A minibinder against a Planctomycetota 1,4-alpha-glucan branching enzyme

A loop phenylalanine was the landmark of this site on 1,4-alpha-glucan branching enzyme from Planctomycetota. Arginine-bearing strands and a tyrosine-containing loop completed the surface offered to a 66-residue helical binder. All structures and binding effects described here were computed, and none was measured.

Target, possibly one domain of the enzyme: MSRTKTRRSVTKPVTKSKSTSKRTTDHKEIMKWAENRGGQPAAVKRTRGSKETGLIRIDFPGYSGSKSLEHISWDDFFKKFDKSKLQLVYQDKTKDGKKSRFNRLVKIKK

Starting binder: DYEEVIQGFYSLRDNYPEEEERIRKSKEPKRELKRLVKKFRRESPFKYSEYILRLIYRLALKDILQ

Backbone model:
């Protein structure tokens, strides 16, 4: 048997600080998270045809979709973010401990 | 719905950046993309309905197959 075997951990998961998902509206926190991963603010061009200013997102390197995206300033990103009453839900690290690119922009609930 | 599908599509591509090319070159791109979407569902910290995952799959397949 040459397969790598995963050893079962005998230690209980013990820390809440290992939570993989955070929520924020803090502009500096968002910029730091994104830029530490090479992320840049962008908007999806096609979504402008939906009578909205466009769906904003964070764009990461190693992706070939640049013809469908428009890179924008952080100022323009946050203008849309604040106007749309969004928060960023993001993962700091994957379950494997690597920097995560998982994020989602969601509306804030009252 | 449209915004959720778009965010999911880009989340899939952001977090599996080399999978598009591997799947495009595979013998069974549709099957391989289904496997990737299942992996994405397990690994994503966000929940997607089966309906939204199906739409994400369709959008990703169109992009891969042109």
């Amino acid at each position: 048997m040459s397969r790598t075997k995963t050893r079962r951990s005998v230690t209980k998961p013990v820390t809440k600080s290992k939570s993989t998902s955070k929520r924020t509206t803090d502009h500096k926190e968002i910029m730091k998270w994104a830029e530490n991963r090479g992320g840049q603010p962008a908007a999806v061009k096609r979504t402008r045809g939906s009578k909205e200013t466009g769906l904003i997102r964070i764009d990461f390197p190693g992706y070939s979709g640049s013809k469908s995206l428009e890179h924008i300033s952080w100022d323009d990103f946050f203008k849309k973010f604040d106007k749309s009453k969004l928060q960023l839900v993001y993962q700091d690290k994957t379950k494997d401990g690597k920097k995560s690119r998982f994020n989602r922009l969601v509306k804030i609930k009252k | 719905d449209y915004e959720e599908v778009i965010q999911g599509f880009y989340s899939l591509r952001d977090n599996y950046p080399e999978e598009e090319e591997r799947i495009r070159k595979s013998k069974e791109p549709k099957r391989e993309l289904k496997r990737l979407v299942k992996k994405f569902r397990r690994e994503s910290p966000f929940k997607y309905s089966e309906y939204i995952l199906r739409l994400i799959y369709r959008l990703a397949l169109k992009d891969i197959l042109q």

The binder's first helix lay against target Leu55, Arg57 and Arg101, while the loop after its third helix met target Phe102 and Arg104. Each trial made replacements in the binder and was compared with the baseline, the best design up to that point.

Trial 1. With p.Asp14Glu/p.Glu43Arg, predicted affinity was much lower. Glu14, in the first helix, kept the salt bridge to target Arg57 but no longer packed against target Arg101, and binder Asn15 lost its hydrogen bond to that residue's backbone. Position 43, in the third helix, only grazed target Phe102 in either form. The longer acid may have fitted poorly, although the charge reversal at 43 could also have contributed.

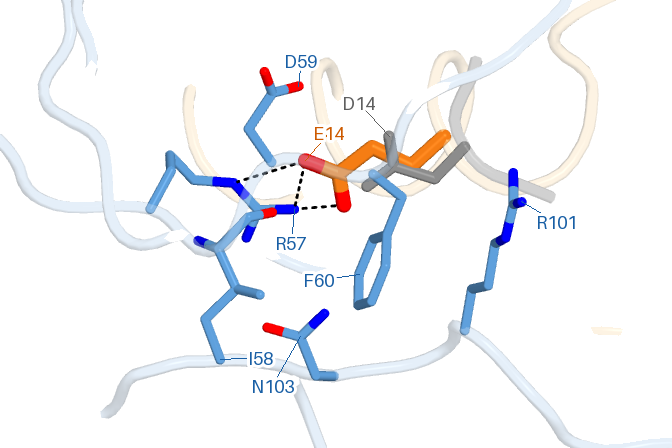
Replacement p.Asp14Glu near target Arg57, Phe60 and Arg101, with the old side chain gray, the new one orange and target residues blue. Throughout, dashed lines are the polar contacts of just the one model drawn; some don't hold up in repeat predictions, and the text doesn't count them.

Trial 2. The pair p.Glu4Val/p.Glu20Lys left computed binding about level. Valine gave up the first helix's salt bridge to target Arg104, while Lys20, in the second helix, reached target Tyr63, where glutamate had made no lasting contact. Loss and gain may have cancelled, or both may have mattered little. The baseline stood.

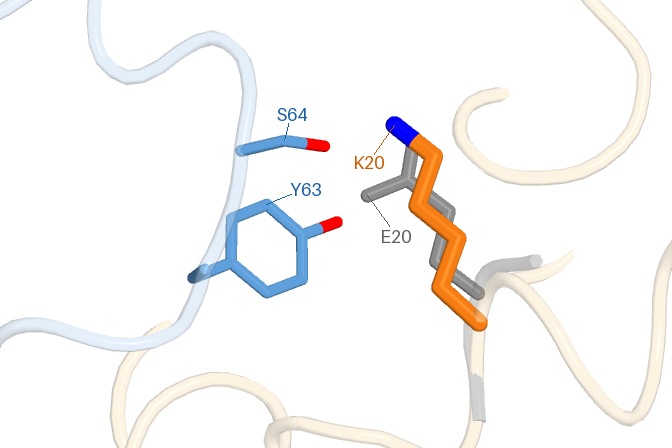
Replacement p.Glu20Lys beside target Tyr63 and Ser64.

Trial 3. On its own, p.Ser44Glu was expected to reduce affinity sharply. Binder Ser44 had rested against target Phe102 from the loop after the third helix, and the variant could not be placed reliably on the target. A larger, charged side chain probably suited this close approach to an aromatic ring badly.

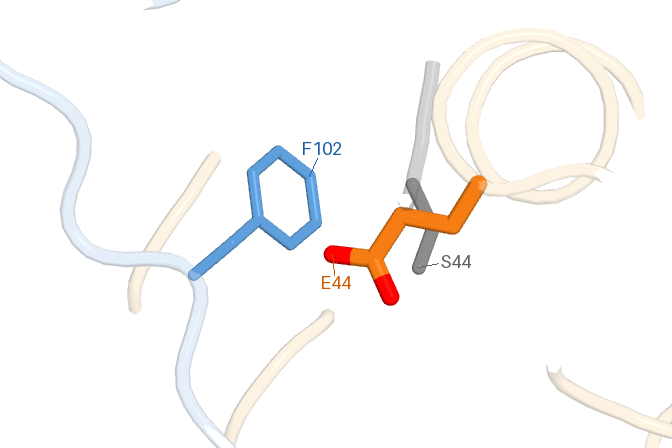
Replacement p.Ser44Glu beside target Phe102, with the variant laid onto the earlier design's pose.

Trial 4. After p.Tyr10Val/p.Phe46Tyr, computed binding fell steeply. Tyr10, in the first helix, had covered target Arg57 and Leu69 and hydrogen-bonded to Ser68. Loop residue Phe46 had nestled among target Val89, Phe102, Asn103 and Arg104. No dependable binding mode emerged, so the loss of a ring at 10 could not be separated from the added hydroxyl at 46.

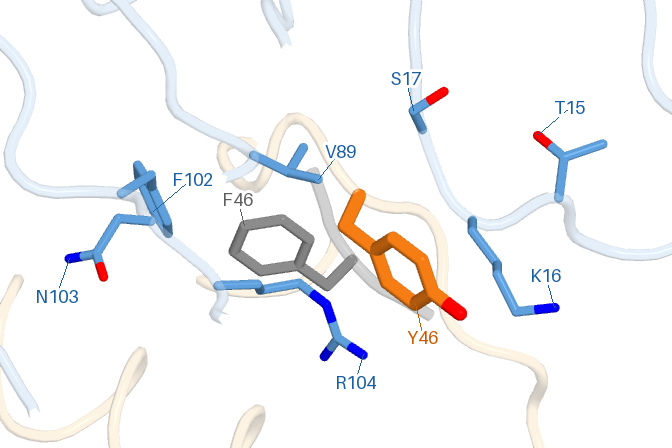
Replacement p.Phe46Tyr near target Val89, Phe102, Asn103 and Arg104.

Trial 5. For p.Ile6Val/p.Glu43Leu, predicted affinity was lower. Shortening Ile6 withdrew its first-helix contact with target Leu55, leaving only a brush with Val44. Leu43 merely skimmed target Lys95 and Phe102. Thinner hydrophobic packing at 6 was a plausible cause, but neither replacement was tested alone.

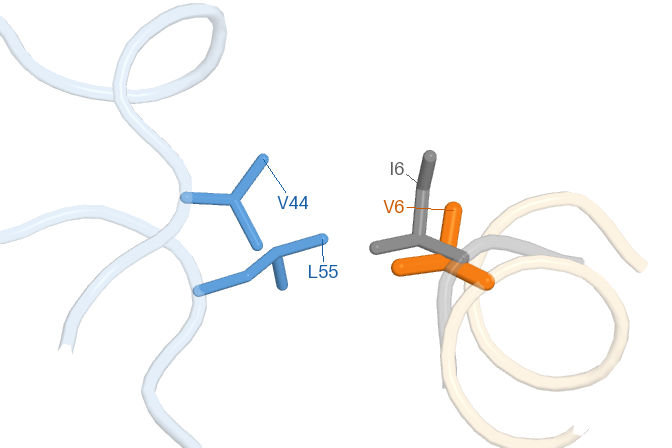
Replacement p.Ile6Val near target Val44 and Leu55.

Trial 6. The replacement p.Lys47Ile made no appreciable difference to predicted affinity and was not kept. This loop position traded a glancing contact with target Arg104 for one with target Lys16, suggesting that it sat at the margin of the interface.

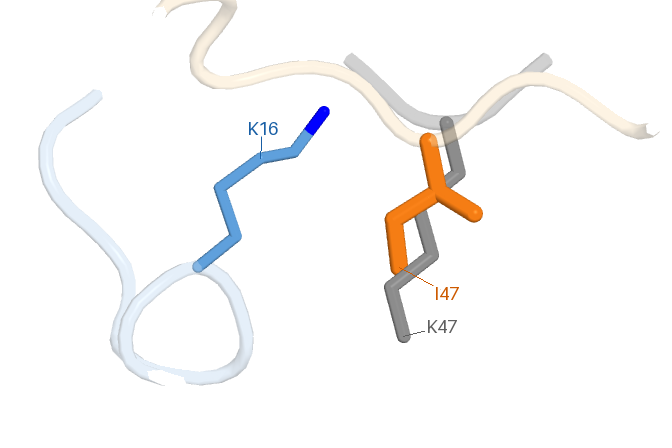
Replacement p.Lys47Ile near target Lys16.

Trial 7. With p.Phe46Met, computed binding held steady. Methionine touched the same target residues as phenylalanine, namely Val89, Phe102, Asn103 and Arg104, and the backbone of binder Lys47 gained a hydrogen bond to Arg104. A flexible nonpolar chain could apparently stand in for the ring, though the baseline retained Phe46.

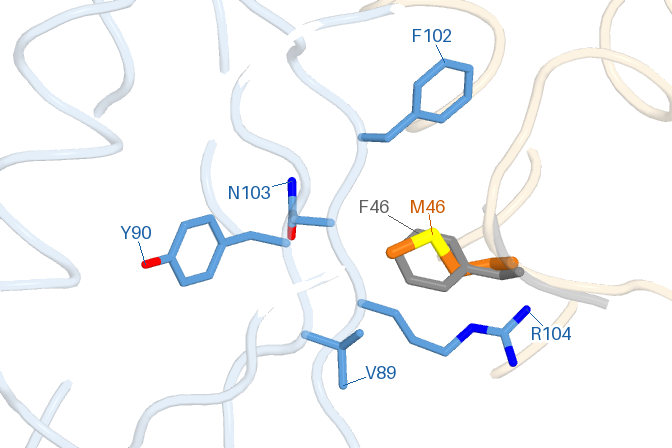
Replacement p.Phe46Met among target Val89, Phe102, Asn103 and Arg104.

Trial 8. Under p.Phe9Val, predicted affinity was essentially unchanged. Neither side chain at this first-helix position engaged the target consistently, and the loss of binder Tyr2's contact with target Thr47 seemed to cost little. Phe9 stayed.

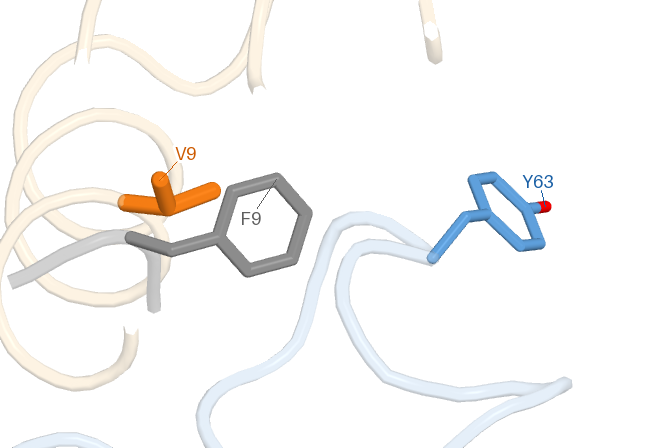
Replacement p.Phe9Val, shown with target Tyr63.

Trial 9. The single replacement p.Asn15Ser sent computed binding far down. At the end of the first helix, Asn15 had packed against target Arg101 and Phe102 and hydrogen-bonded to the backbone of both. Serine retained only the contact with Phe102. The amide's reach and bonding geometry probably matched this target loop in a way that a short hydroxyl could not.

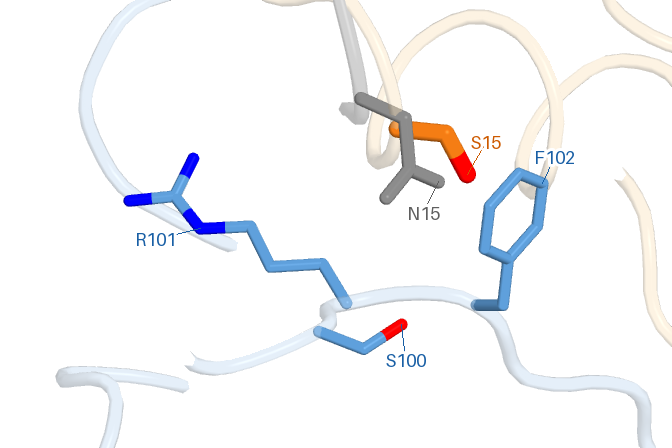
Replacement p.Asn15Ser beside target Ser100, Arg101 and Phe102.

Trial 10. Introducing p.Asp14Trp was expected to reduce affinity. Tryptophan spread across target Ile58, Asp59, Phe60 and Arg101 and kept the backbone hydrogen bond to Arg101, but gave up the salt bridge to Arg57, which binder Glu3 took over. Broader packing apparently did not make up for placing a bulky ring in this charged spot.

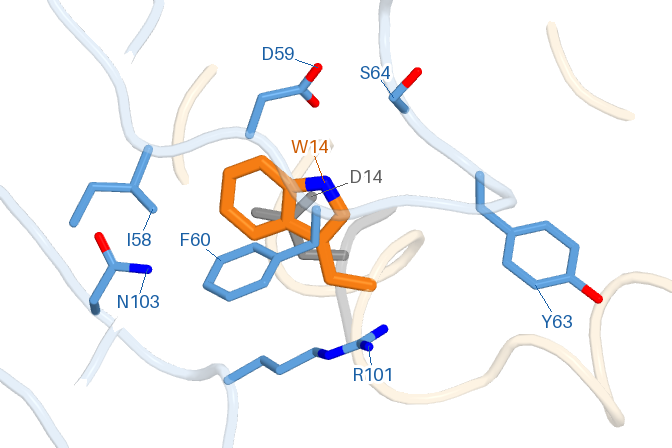
Replacement p.Asp14Trp against target Ile58, Asp59, Phe60 and Arg101.

Trial 11. With p.Tyr2Glu/p.Phe46Asn, predicted affinity dropped a long way. Tyr2 had touched target Thr47 from the start of the first helix, and Phe46 had filled the patch beside target Val89 and Phe102. The variant's placement was uncertain. Since the Thr47 contact had been lost cheaply before and methionine had served at 46, the small polar asparagine was the likelier, though unproven, cause.

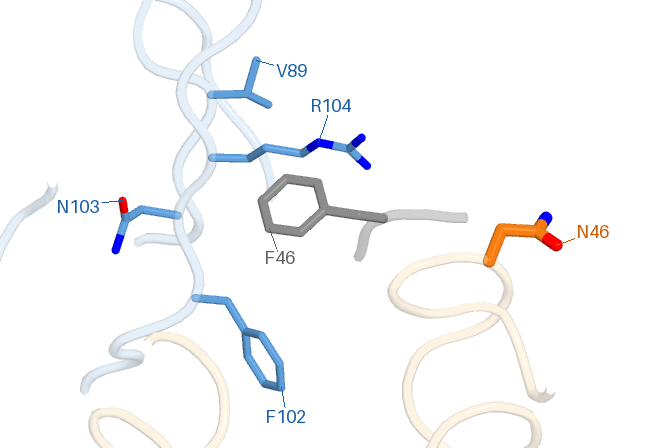
Replacement p.Phe46Asn near target Val89, Phe102 and Arg104, with the variant laid onto the earlier design's pose.

Trial 12. For p.Gln7Asn/p.Asp14Gln, computed binding went up. In the first helix, Asn7 packed against target Arg104, whereas glutamine had hydrogen-bonded to the backbone of Leu105. Gln14 exchanged the salt bridge with target Arg57 for hydrogen bonds to Asp59 and Tyr63, also removing a like-charge clash with Asp59. That relief may have helped, as may new hydrogen bonds from binder Glu20 to target Ser64. Both replacements entered the baseline, with their separate contributions unknown.

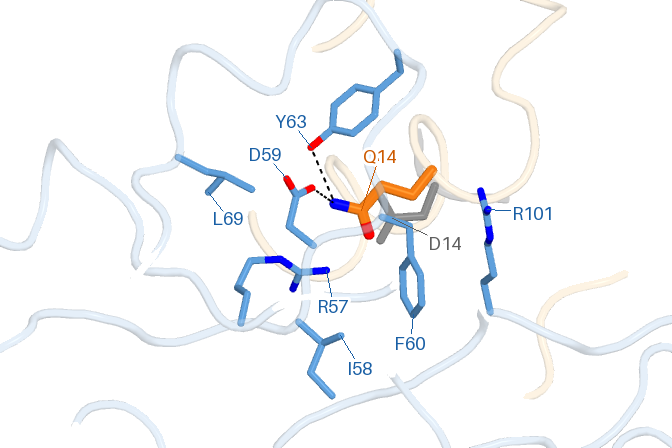
Replacement p.Asp14Gln among target Arg57, Asp59, Phe60, Tyr63 and Arg101.

Trial 13. The combination p.Gln14Asp/p.Glu20Leu was expected to enhance affinity. Restored Asp14 recovered its salt bridge to target Arg57 despite the nearby Asp59, and binder Asn15 regained the Arg101 backbone hydrogen bond lost in trial 12. Leu20 surrendered the bonds to target Ser64 and lay against Tyr63, a natural partner for a nonpolar side chain. Binder Arg13 also bonded to the backbone of target Ser66. Either replacement could have driven the gain, and both were carried forward alongside Asn7.

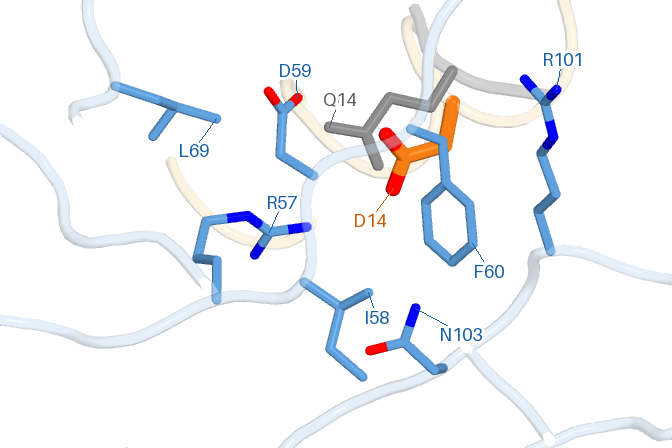
Replacement p.Gln14Asp near target Arg57, Asp59, Phe60 and Arg101.

Trial 14. Following p.Asp14Thr/p.Glu43Phe, predicted affinity was far lower. Thr14 kept only the contact with target Phe60, losing both Arg57 and Arg101. Phe43 gained packing on target Lys95, Asp96 and Phe102. Unlike glutamine, threonine offered no substitute hydrogen bonds, which may have mattered, although an effect of Phe43 could not be excluded.

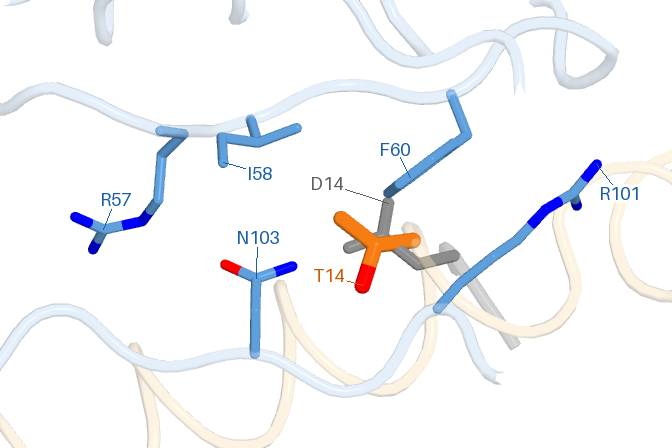
Replacement p.Asp14Thr near target Arg57, Phe60 and Arg101.

Trial 15. Computed binding for p.Pro17Arg/p.Lys47Gln went down. Pro17, at the start of the second helix, had fitted against target Gly62 and Tyr63. Arginine bonded to the backbone of target Phe60 and Pro61 instead, bringing its positive charge near Arg101, and binder Tyr10 and Arg13 each lost a hydrogen bond. Gln47 made no persistent contact. Given the earlier tolerance at 47, lost proline packing and charge repulsion seemed the more probable causes.

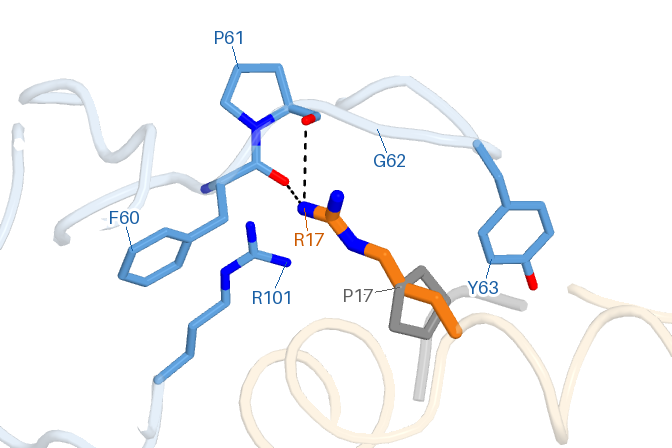
Replacement p.Pro17Arg near target Phe60, Pro61, Gly62, Tyr63 and Arg101.

Trial 16. With p.Arg24Lys, predicted affinity was higher. This second-helix position still packed against target Tyr63, but lysine added hydrogen bonds to the side chain and backbone of Ser64, while binder Arg13 gained contact with Gly65. The compact amino group probably fitted the loop better than arginine's broad guanidinium. Lys24 joined the baseline.

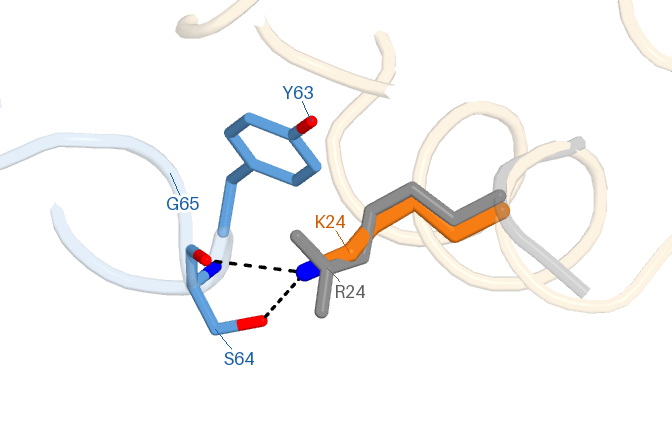
Replacement p.Arg24Lys beside target Tyr63, Ser64 and Gly65.

The best design overall carried p.Gln7Asn/p.Glu20Leu/p.Arg24Lys. Its predicted affinity was much higher than that of the starting binder, and its interface was modelled with confidence.

Final binder: DYEEVINGFYSLRDNYPEELERIKKSKEPKRELKRLVKKFRRESPFKYSEYILRLIYRLALKDILQ

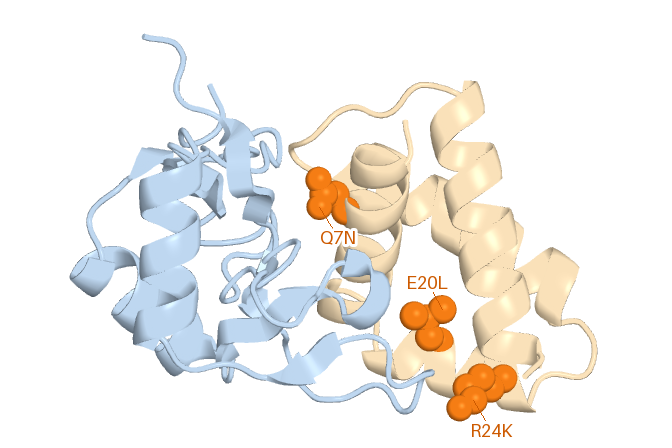
The whole final complex, with the target pale blue, the binder pale orange and side chains that differ from the start as orange spheres.

The predictions favored a binder that held two target loops. At target Arg101 and Phe102, they called for an amide at binder position 15, a small residue at 44 and a sizeable nonpolar one, phenylalanine or methionine, at 46. At target Tyr63 and Ser64, the best arrangement combined packing from binder Pro17 and Leu20 with hydrogen bonds from Lys24, although only lysine's benefit was isolated. Between the loops, binder Asn7, Tyr10 and Asp14 met target Arg57, with glutamine a workable alternative at 14.

The predictions argued against serine at 15, glutamate at 44 and tryptophan at 14. Paired replacements gave less certain warnings against glutamate or threonine at 14, polar groups at 46, arginine at 17 and smaller side chains at 6 or 10. Positions 9 and 47 appeared to leave room for change.